Side-chain replacements in a nanobody against a DUF6894 protein

The nanobody covered a surface of the DUF6894 domain-containing protein from Caulobacter flavus made up of a helix, with both charged and nonpolar side chains, and the neighboring strands and loops. All structures and effects on binding described here were computed, and none has been tested by experiment.

Target sequence: MCSRLSQELRVALYFFHTETADSLADEDGVELPSCIAACEMAIKVAGELMRDGASTFWATRPWKVTVTDGKGLILLEIEICGYAAPAFPH

Starting nanobody: QVQLVESGGGLVQPGGSLRLSCVASGFTIEVYRMNWFRQAPGKEREFVAGVSAGGSSTYYADSVKGRFTVSRDDAKNTVYLQMNSLKPEDTGVYYCKRKFLSSSKDLWGQGTQVTVSS

The predicted pose of the binder on its target:
Amino acid sequence: MCSRLSQELRVALYFFHTETADSLADEDGVELPSCIAACEMAIKVAGELMRDGASTFWATRPWKVTVTDGKGLILLEIEICGYAAPAFPH
Amino acid sequence: QVQLVESGGGLVQPGGSLRLSCVASGFTIEVYRMNWFRQAPGKEREFVAGVSAGGSSTYYADSVKGRFTVSRDDAKNTVYLQMNSLKPEDTGVYYCKRKFLSSSKDLWGQGTQVTVSS
Repeated sequence: MCSRLSQELRVALYFFHTETADSLADEDGVELPSCIAACEMAIKVAGELMRDGASTFWATRPWKVTVTDGKGLILLEIEICGYAAPAFPH
Repeated sequence: QVQLVESGGGLVQPGGSLRLSCVASGFTIEVYRMNWFRQAPGKEREFVAGVSAGGSSTYYADSVKGRFTVSRDDAKNTVYLQMNSLKPEDTGVYYCKRKFLSSSKDLWGQGTQVTVSS
């Protein structure tokens, strides 16, 4: 889906919803020139979530970033998860 | 650590102009909606202006619309507030705020004082 080139060559509005300890819908949106730019922005959003929430991640994983268009169509999702190996002390 | 630092406040006469800056460090503002709030003595903080991630939308309190312009420069990790036609009622401490991406803590700057007085 993200690899598809836009034939309209238009700036479009993309919405970046997050699910961590709770769900937050993006009501503002971000104007971006393409789906490719939206994929890159989704990665940046995920990075900022991890920076801010490192202390809560292991209790609240998995986290998701969901990108939609203005009609609510899901364009892509990023899921962030981690697993402790059996040797990890408790 | 992450922080927001405001600057550009000062004493100005009514009708004057000021330009505030908010520099972020420890994170990048690119994915965040950024807001300006202000607080007059004895009053609660009130929303002044905001700019969406990417800069496509701007938002203003009715009391400042047409006089204030919010903008961002993501390359400099900085948000600006251009304040024109200042009035005594604009006096207060101006704070920059990062909107959260999840249920987490607010991040506020320390504030910069703006005083509009003849």

Numbering is sequential along each chain rather than by an antibody scheme. At the start, the binder's first complementarity-determining region (CDR1) lay along the target helix, and CDR2 reached target Glu31. CDR3 touched the target from Thr18 to Asp28, as well as at Asp52.

The first step changed binder Thr28 to Ser in CDR1, Ala53 to Pro in CDR2 and Ser103 to Arg in CDR3, and predicted affinity increased. Ser28 gave up a hydrogen bond to target Glu48, while Pro53 settled against target Val30. Where serine had hydrogen-bonded to target Asp22, the longer, charged Arg103 formed a salt bridge and also reached Thr18 and Leu24. The binder shifted, moving its Phe100 from target Leu24 to the helix and breaking the salt bridges of its Arg33 and Arg98. No single replacement could be credited, and all three were carried into the working design.

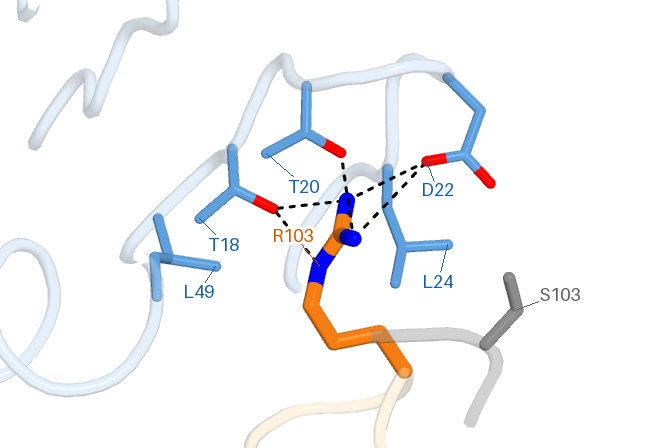
Ser103 to Arg near target Thr18, Asp22 and Leu24, with the old binder laid onto the new pose, the old side chain gray, the new one orange and target residues blue. Each close-up shows one of several predicted models, with close polar atoms joined by dashes; a bond that most other predictions lack is treated as absent in the text.

Changing binder Val31 to Ile and Arg103 to Thr was predicted to be severely damaging. The variant could not be placed reliably on the target. Val31 had fitted among target Met41, Lys44, Val45 and Glu48, perhaps with no room to spare, and threonine could not reproduce the arginine's salt bridge.

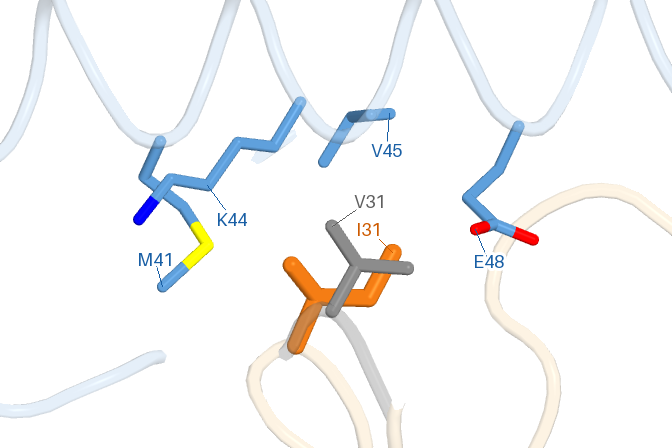
Val31 to Ile, with target Met41, Lys44, Val45 and Glu48.

In CDR3, Leu101 to Tyr was inferior by the score. Leucine had touched target Phe16, and tyrosine added Val45 and Thr18, including a backbone hydrogen bond to the latter. However, the binder moved, and its Val31 and Phe100 lost contact with target Val45, suggesting that the ring gained its contacts at their expense.

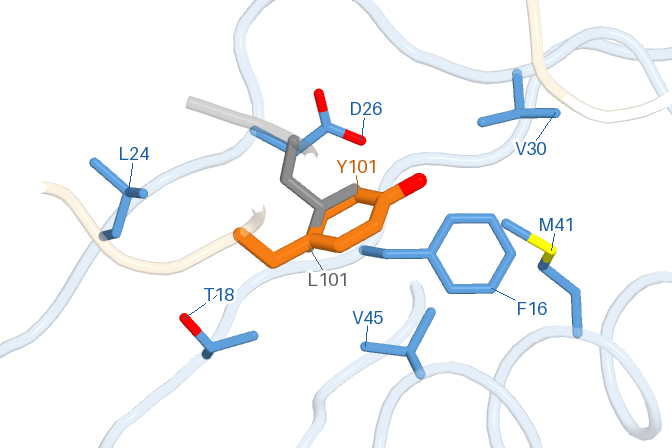
Leu101 to Tyr, with target Phe16, Thr18 and Val45.

The next step combined binder Tyr32 to Trp, Ser57 to Glu and Phe100 to Leu. Predicted affinity decreased sharply, and no dependable complex emerged. Tyr32 had hydrogen-bonded to target Glu48 and Ser57 to target Glu31, while Phe100 had rested on the helix. Losing either hydroxyl, or putting an acid beside Glu31, may have contributed.

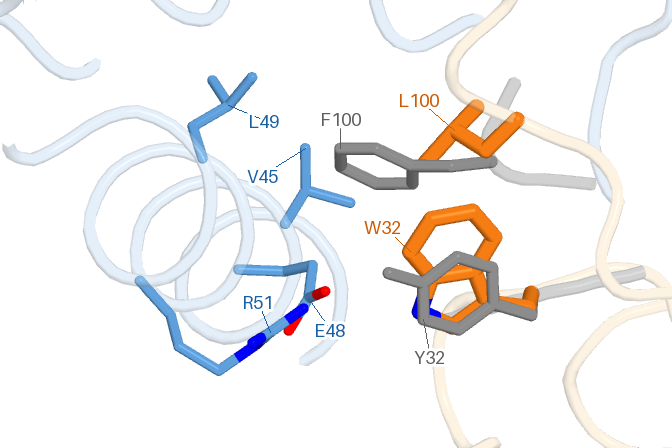
Phe100 to Leu and Tyr32 to Trp, laid onto the earlier pose, with target Val45, Glu48 and Leu49.

Binder Phe100 to Tyr, made alone, was far inferior by the score and left the binding mode uncertain. The phenyl ring had lain against target Val45, Glu48 and Leu49, where an added hydroxyl may have been hard to accommodate.

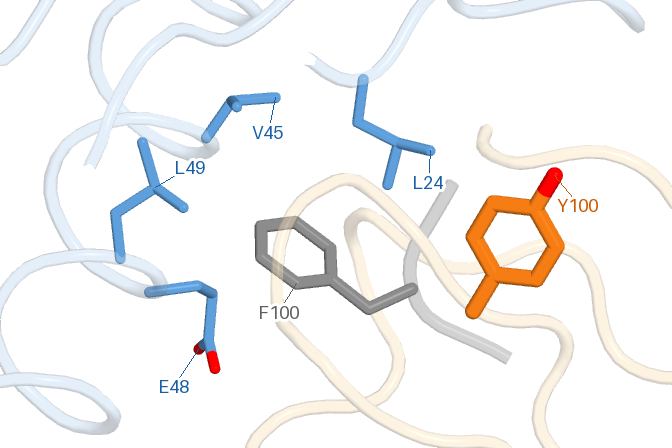
Phe100 to Tyr, with target Val45, Glu48 and Leu49.

With Ser102 to Val in CDR3, predicted affinity decreased greatly, and no reliable placement was found. Serine had only grazed target Leu24, Ala25 and Asp28, so its contacts did not explain the loss. A branched side chain might have disturbed the loop's shape.

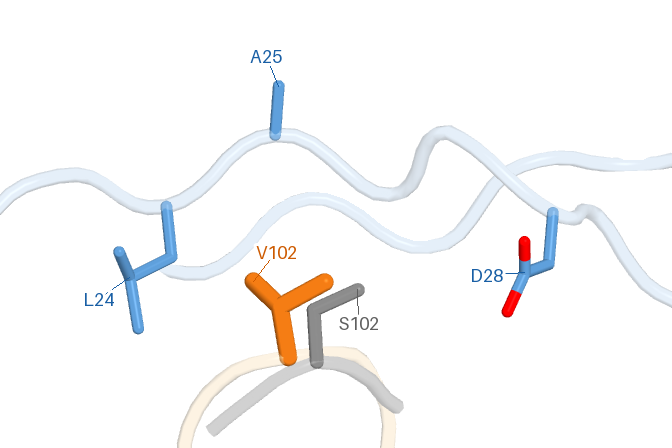
Ser102 to Val, with target Leu24, Ala25 and Asp28.

Pairing binder Ser56 to Thr with Arg103 to Lys was predicted to be damaging. Thr56 kept a hydrogen bond to the backbone of target Glu31 but lost the packing there. Lys103 retained only a faint contact with target Leu24, losing the bonds to Thr18 and Asp22. Positive charge alone apparently could not substitute for the broad guanidinium group in this pose.

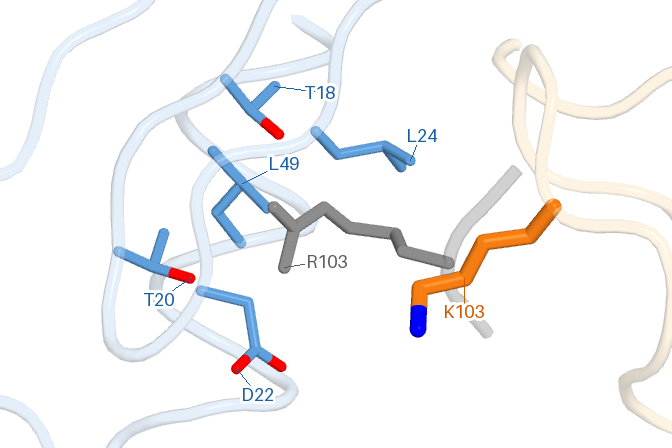
Arg103 to Lys, with target Thr18, Asp22 and Leu24.

Binder Leu101 to Ile decreased predicted affinity. Isoleucine kept target Phe16 and added Asp26, Val30 and Met41, but binder Phe100 lost target Val45. As with tyrosine, wider contact at this position came with a loss next door.

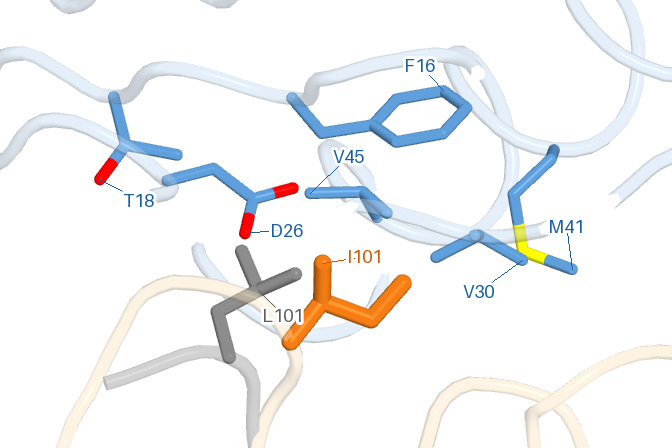
Leu101 to Ile, with target Phe16, Asp26, Val30 and Met41.

A variant with binder Tyr32 to Asn and Arg103 to Ile was markedly inferior by the score. Its position on the target was unresolved. It lacked both the ring that had met target Glu48 and the charge that had paired with Asp22, and either could have mattered.

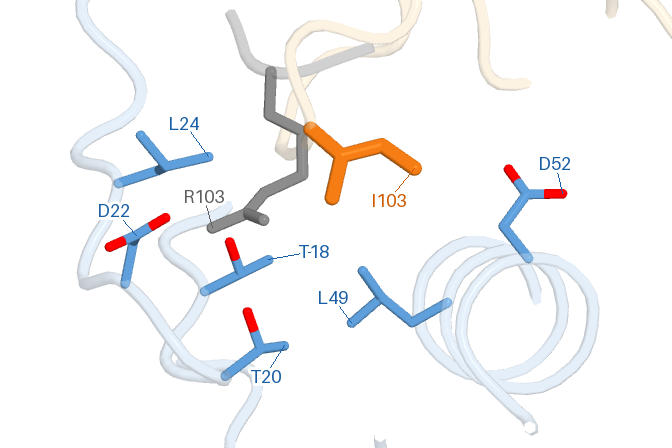
Arg103 to Ile, with target Thr18, Asp22 and Leu24.

Binder Phe100 to Arg was predicted to be advantageous. The side chain left the helix for target Leu24, and the binder shifted. Salt bridges returned between binder Arg33 and target Asp28 and between binder Arg98 and target Asp52, while Arg103 lost its bonds to target Thr18 and Asp22. Arg100 formed no salt bridge itself, so the benefit probably came through the rearrangement. This variant became the working design.

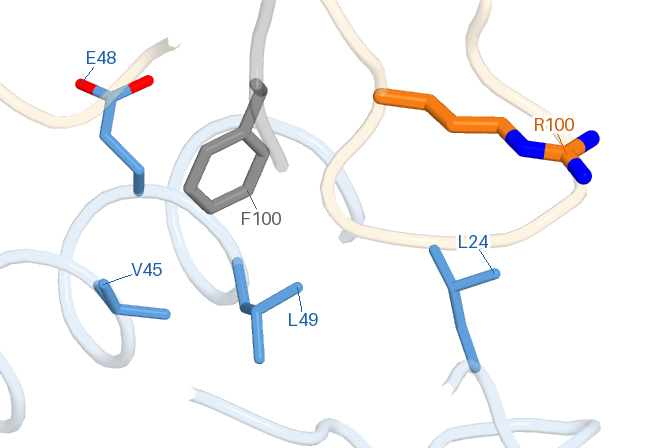
Phe100 to Arg, with target Leu24, Val45, Glu48 and Leu49.

Binder Ser28 to Arg and Leu101 to Val followed, and predicted affinity decreased steeply, with no trustworthy pose. Ser28 had only brushed target Glu48, whereas the backbone of Leu101 now hydrogen-bonded to target Thr18. Valine branches close to the backbone and may have disturbed that bond, although the arginine could also have been responsible.

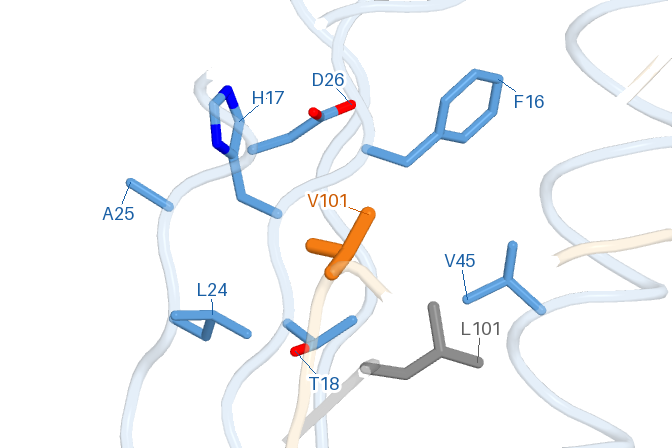
Leu101 to Val, with target Phe16, Thr18 and Leu24.

Together, binder Phe27 to Asp, Pro53 to Gln and Ser57 to Gly were predicted to be highly damaging. The complex was again poorly defined. Only Pro53 had made substantial contact, with target Val30, but all three replacements could have loosened the CDR loops.

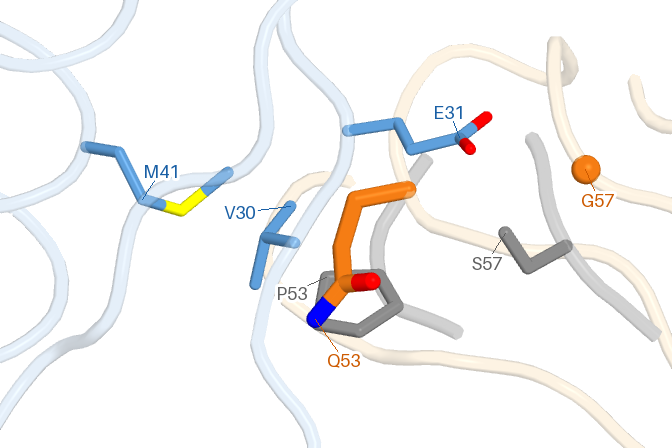
Pro53 to Gln and Ser57 to Gly, with target Val30, Glu31 and Met41.

Binder Ser56 to Thr, this time with Lys105 to Arg, was superior by the score, and both entered the working design. The contacts offered no explanation: Thr56 lost the hydrogen bond to the backbone of target Glu31, and neither residue at binder position 105 touched the target steadily. The result hinted that Lys103 had been the liability in the earlier pairing, though the background differed.

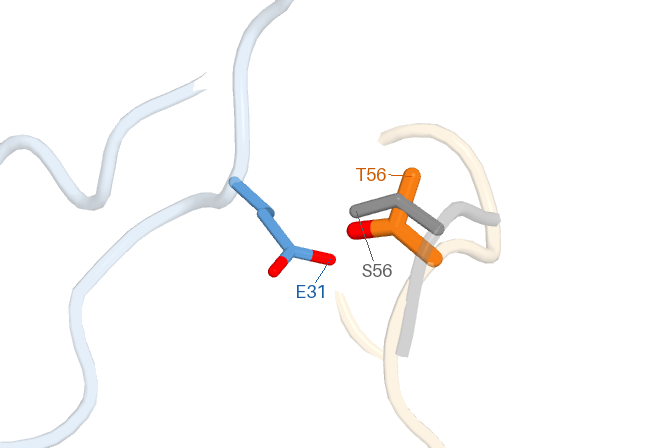
Ser56 to Thr, with target Glu31.

Predicted affinity decreased greatly after binder Ser28 to His, Tyr32 to Arg and Pro53 to His. His28 stayed peripheral. Arg32 traded the tyrosine's hydrogen bond and packing for salt bridges to target Glu48 and Asp52, and His53 kept target Val30 while adding Phe16 and Asp26. Binder Lys99, however, lost its salt bridge to target Asp28. The new contacts apparently did not make up for those surrendered.

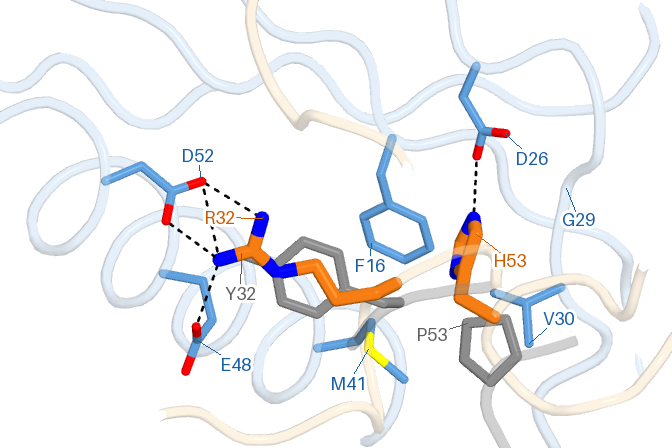
Pro53 to His and Tyr32 to Arg, with target Phe16, Asp26, Val30, Glu48 and Asp52.

In CDR3, Arg98 to Lys with Arg105 to Asn was inferior by the score. Lys98 avoided the like charge of target Arg51 but lost the salt bridge to Asp52, which Asn105 only skimmed. That bridge may have outweighed both the repulsion and a new one between binder Lys99 and target Asp26.

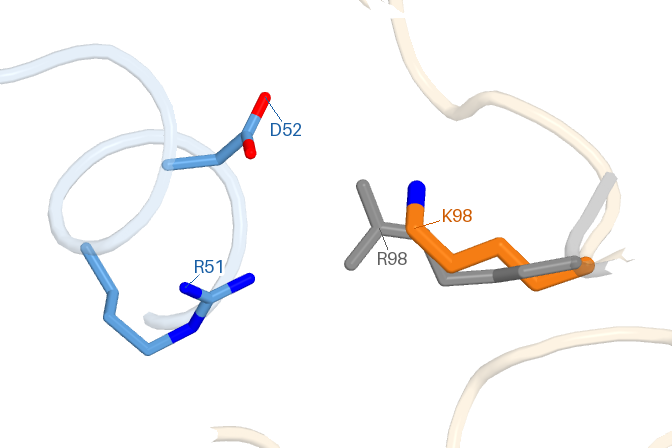
Arg98 to Lys, with target Arg51 and Asp52.

Changing binder Tyr32 to Leu, Leu101 to Phe and Ser102 to Gly was predicted to be strongly damaging and yielded no credible complex. Leucine could not keep the tyrosine's hydrogen bond to target Glu48, and the other replacements may have unsettled the CDR3 backbone beside target Thr18.

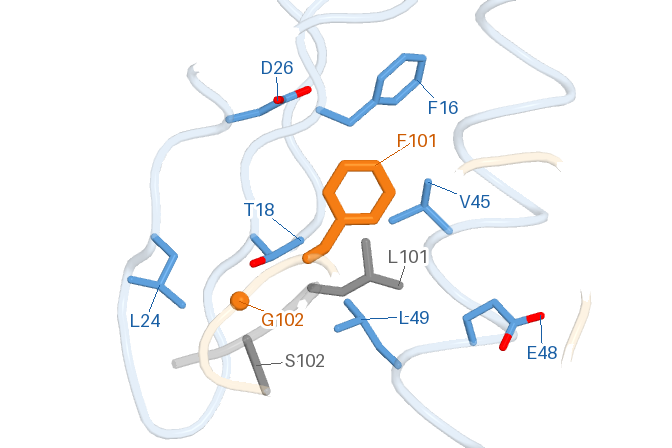
Leu101 to Phe and Ser102 to Gly, with target Phe16, Thr18, Leu24 and Leu49.

The best design overall carried Thr28 to Ser, Ala53 to Pro, Ser56 to Thr, Phe100 to Arg, Ser103 to Arg and Lys105 to Arg. It was far superior to the start by the score, and its interface was modeled with confidence.

Final nanobody: QVQLVESGGGLVQPGGSLRLSCVASGFSIEVYRMNWFRQAPGKEREFVAGVSPGGTSTYYADSVKGRFTVSRDDAKNTVYLQMNSLKPEDTGVYYCKRKRLSRSRDLWGQGTQVTVSS

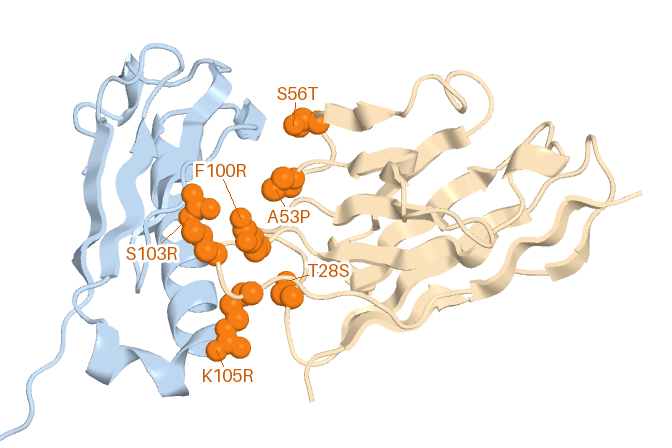
The final complex, with the target pale blue, the binder pale orange and side chains that differ from the start as orange spheres.

Against the target helix, the predictions favored a compact Val31, the ring and hydroxyl of Tyr32 at target Glu48, and salt bridges from Glu30 to target Lys44 and from Arg98 to target Asp52. Over the acidic loop they favored basic binder residues, with Arg33 and Lys99 at target Asp28, Arg100 against Leu24, and Arg103 along Asp22 to Leu24. Binder Pro53 on target Val30 and the Leu101 backbone at target Thr18 completed the interface. Single replacements argued against tyrosine at binder position 100, tyrosine or isoleucine at 101 and valine at 102, whereas the case against replacing Val31, Tyr32 or Arg103 rested on combined changes. Adding contacts at the expense of established ones was usually disfavored.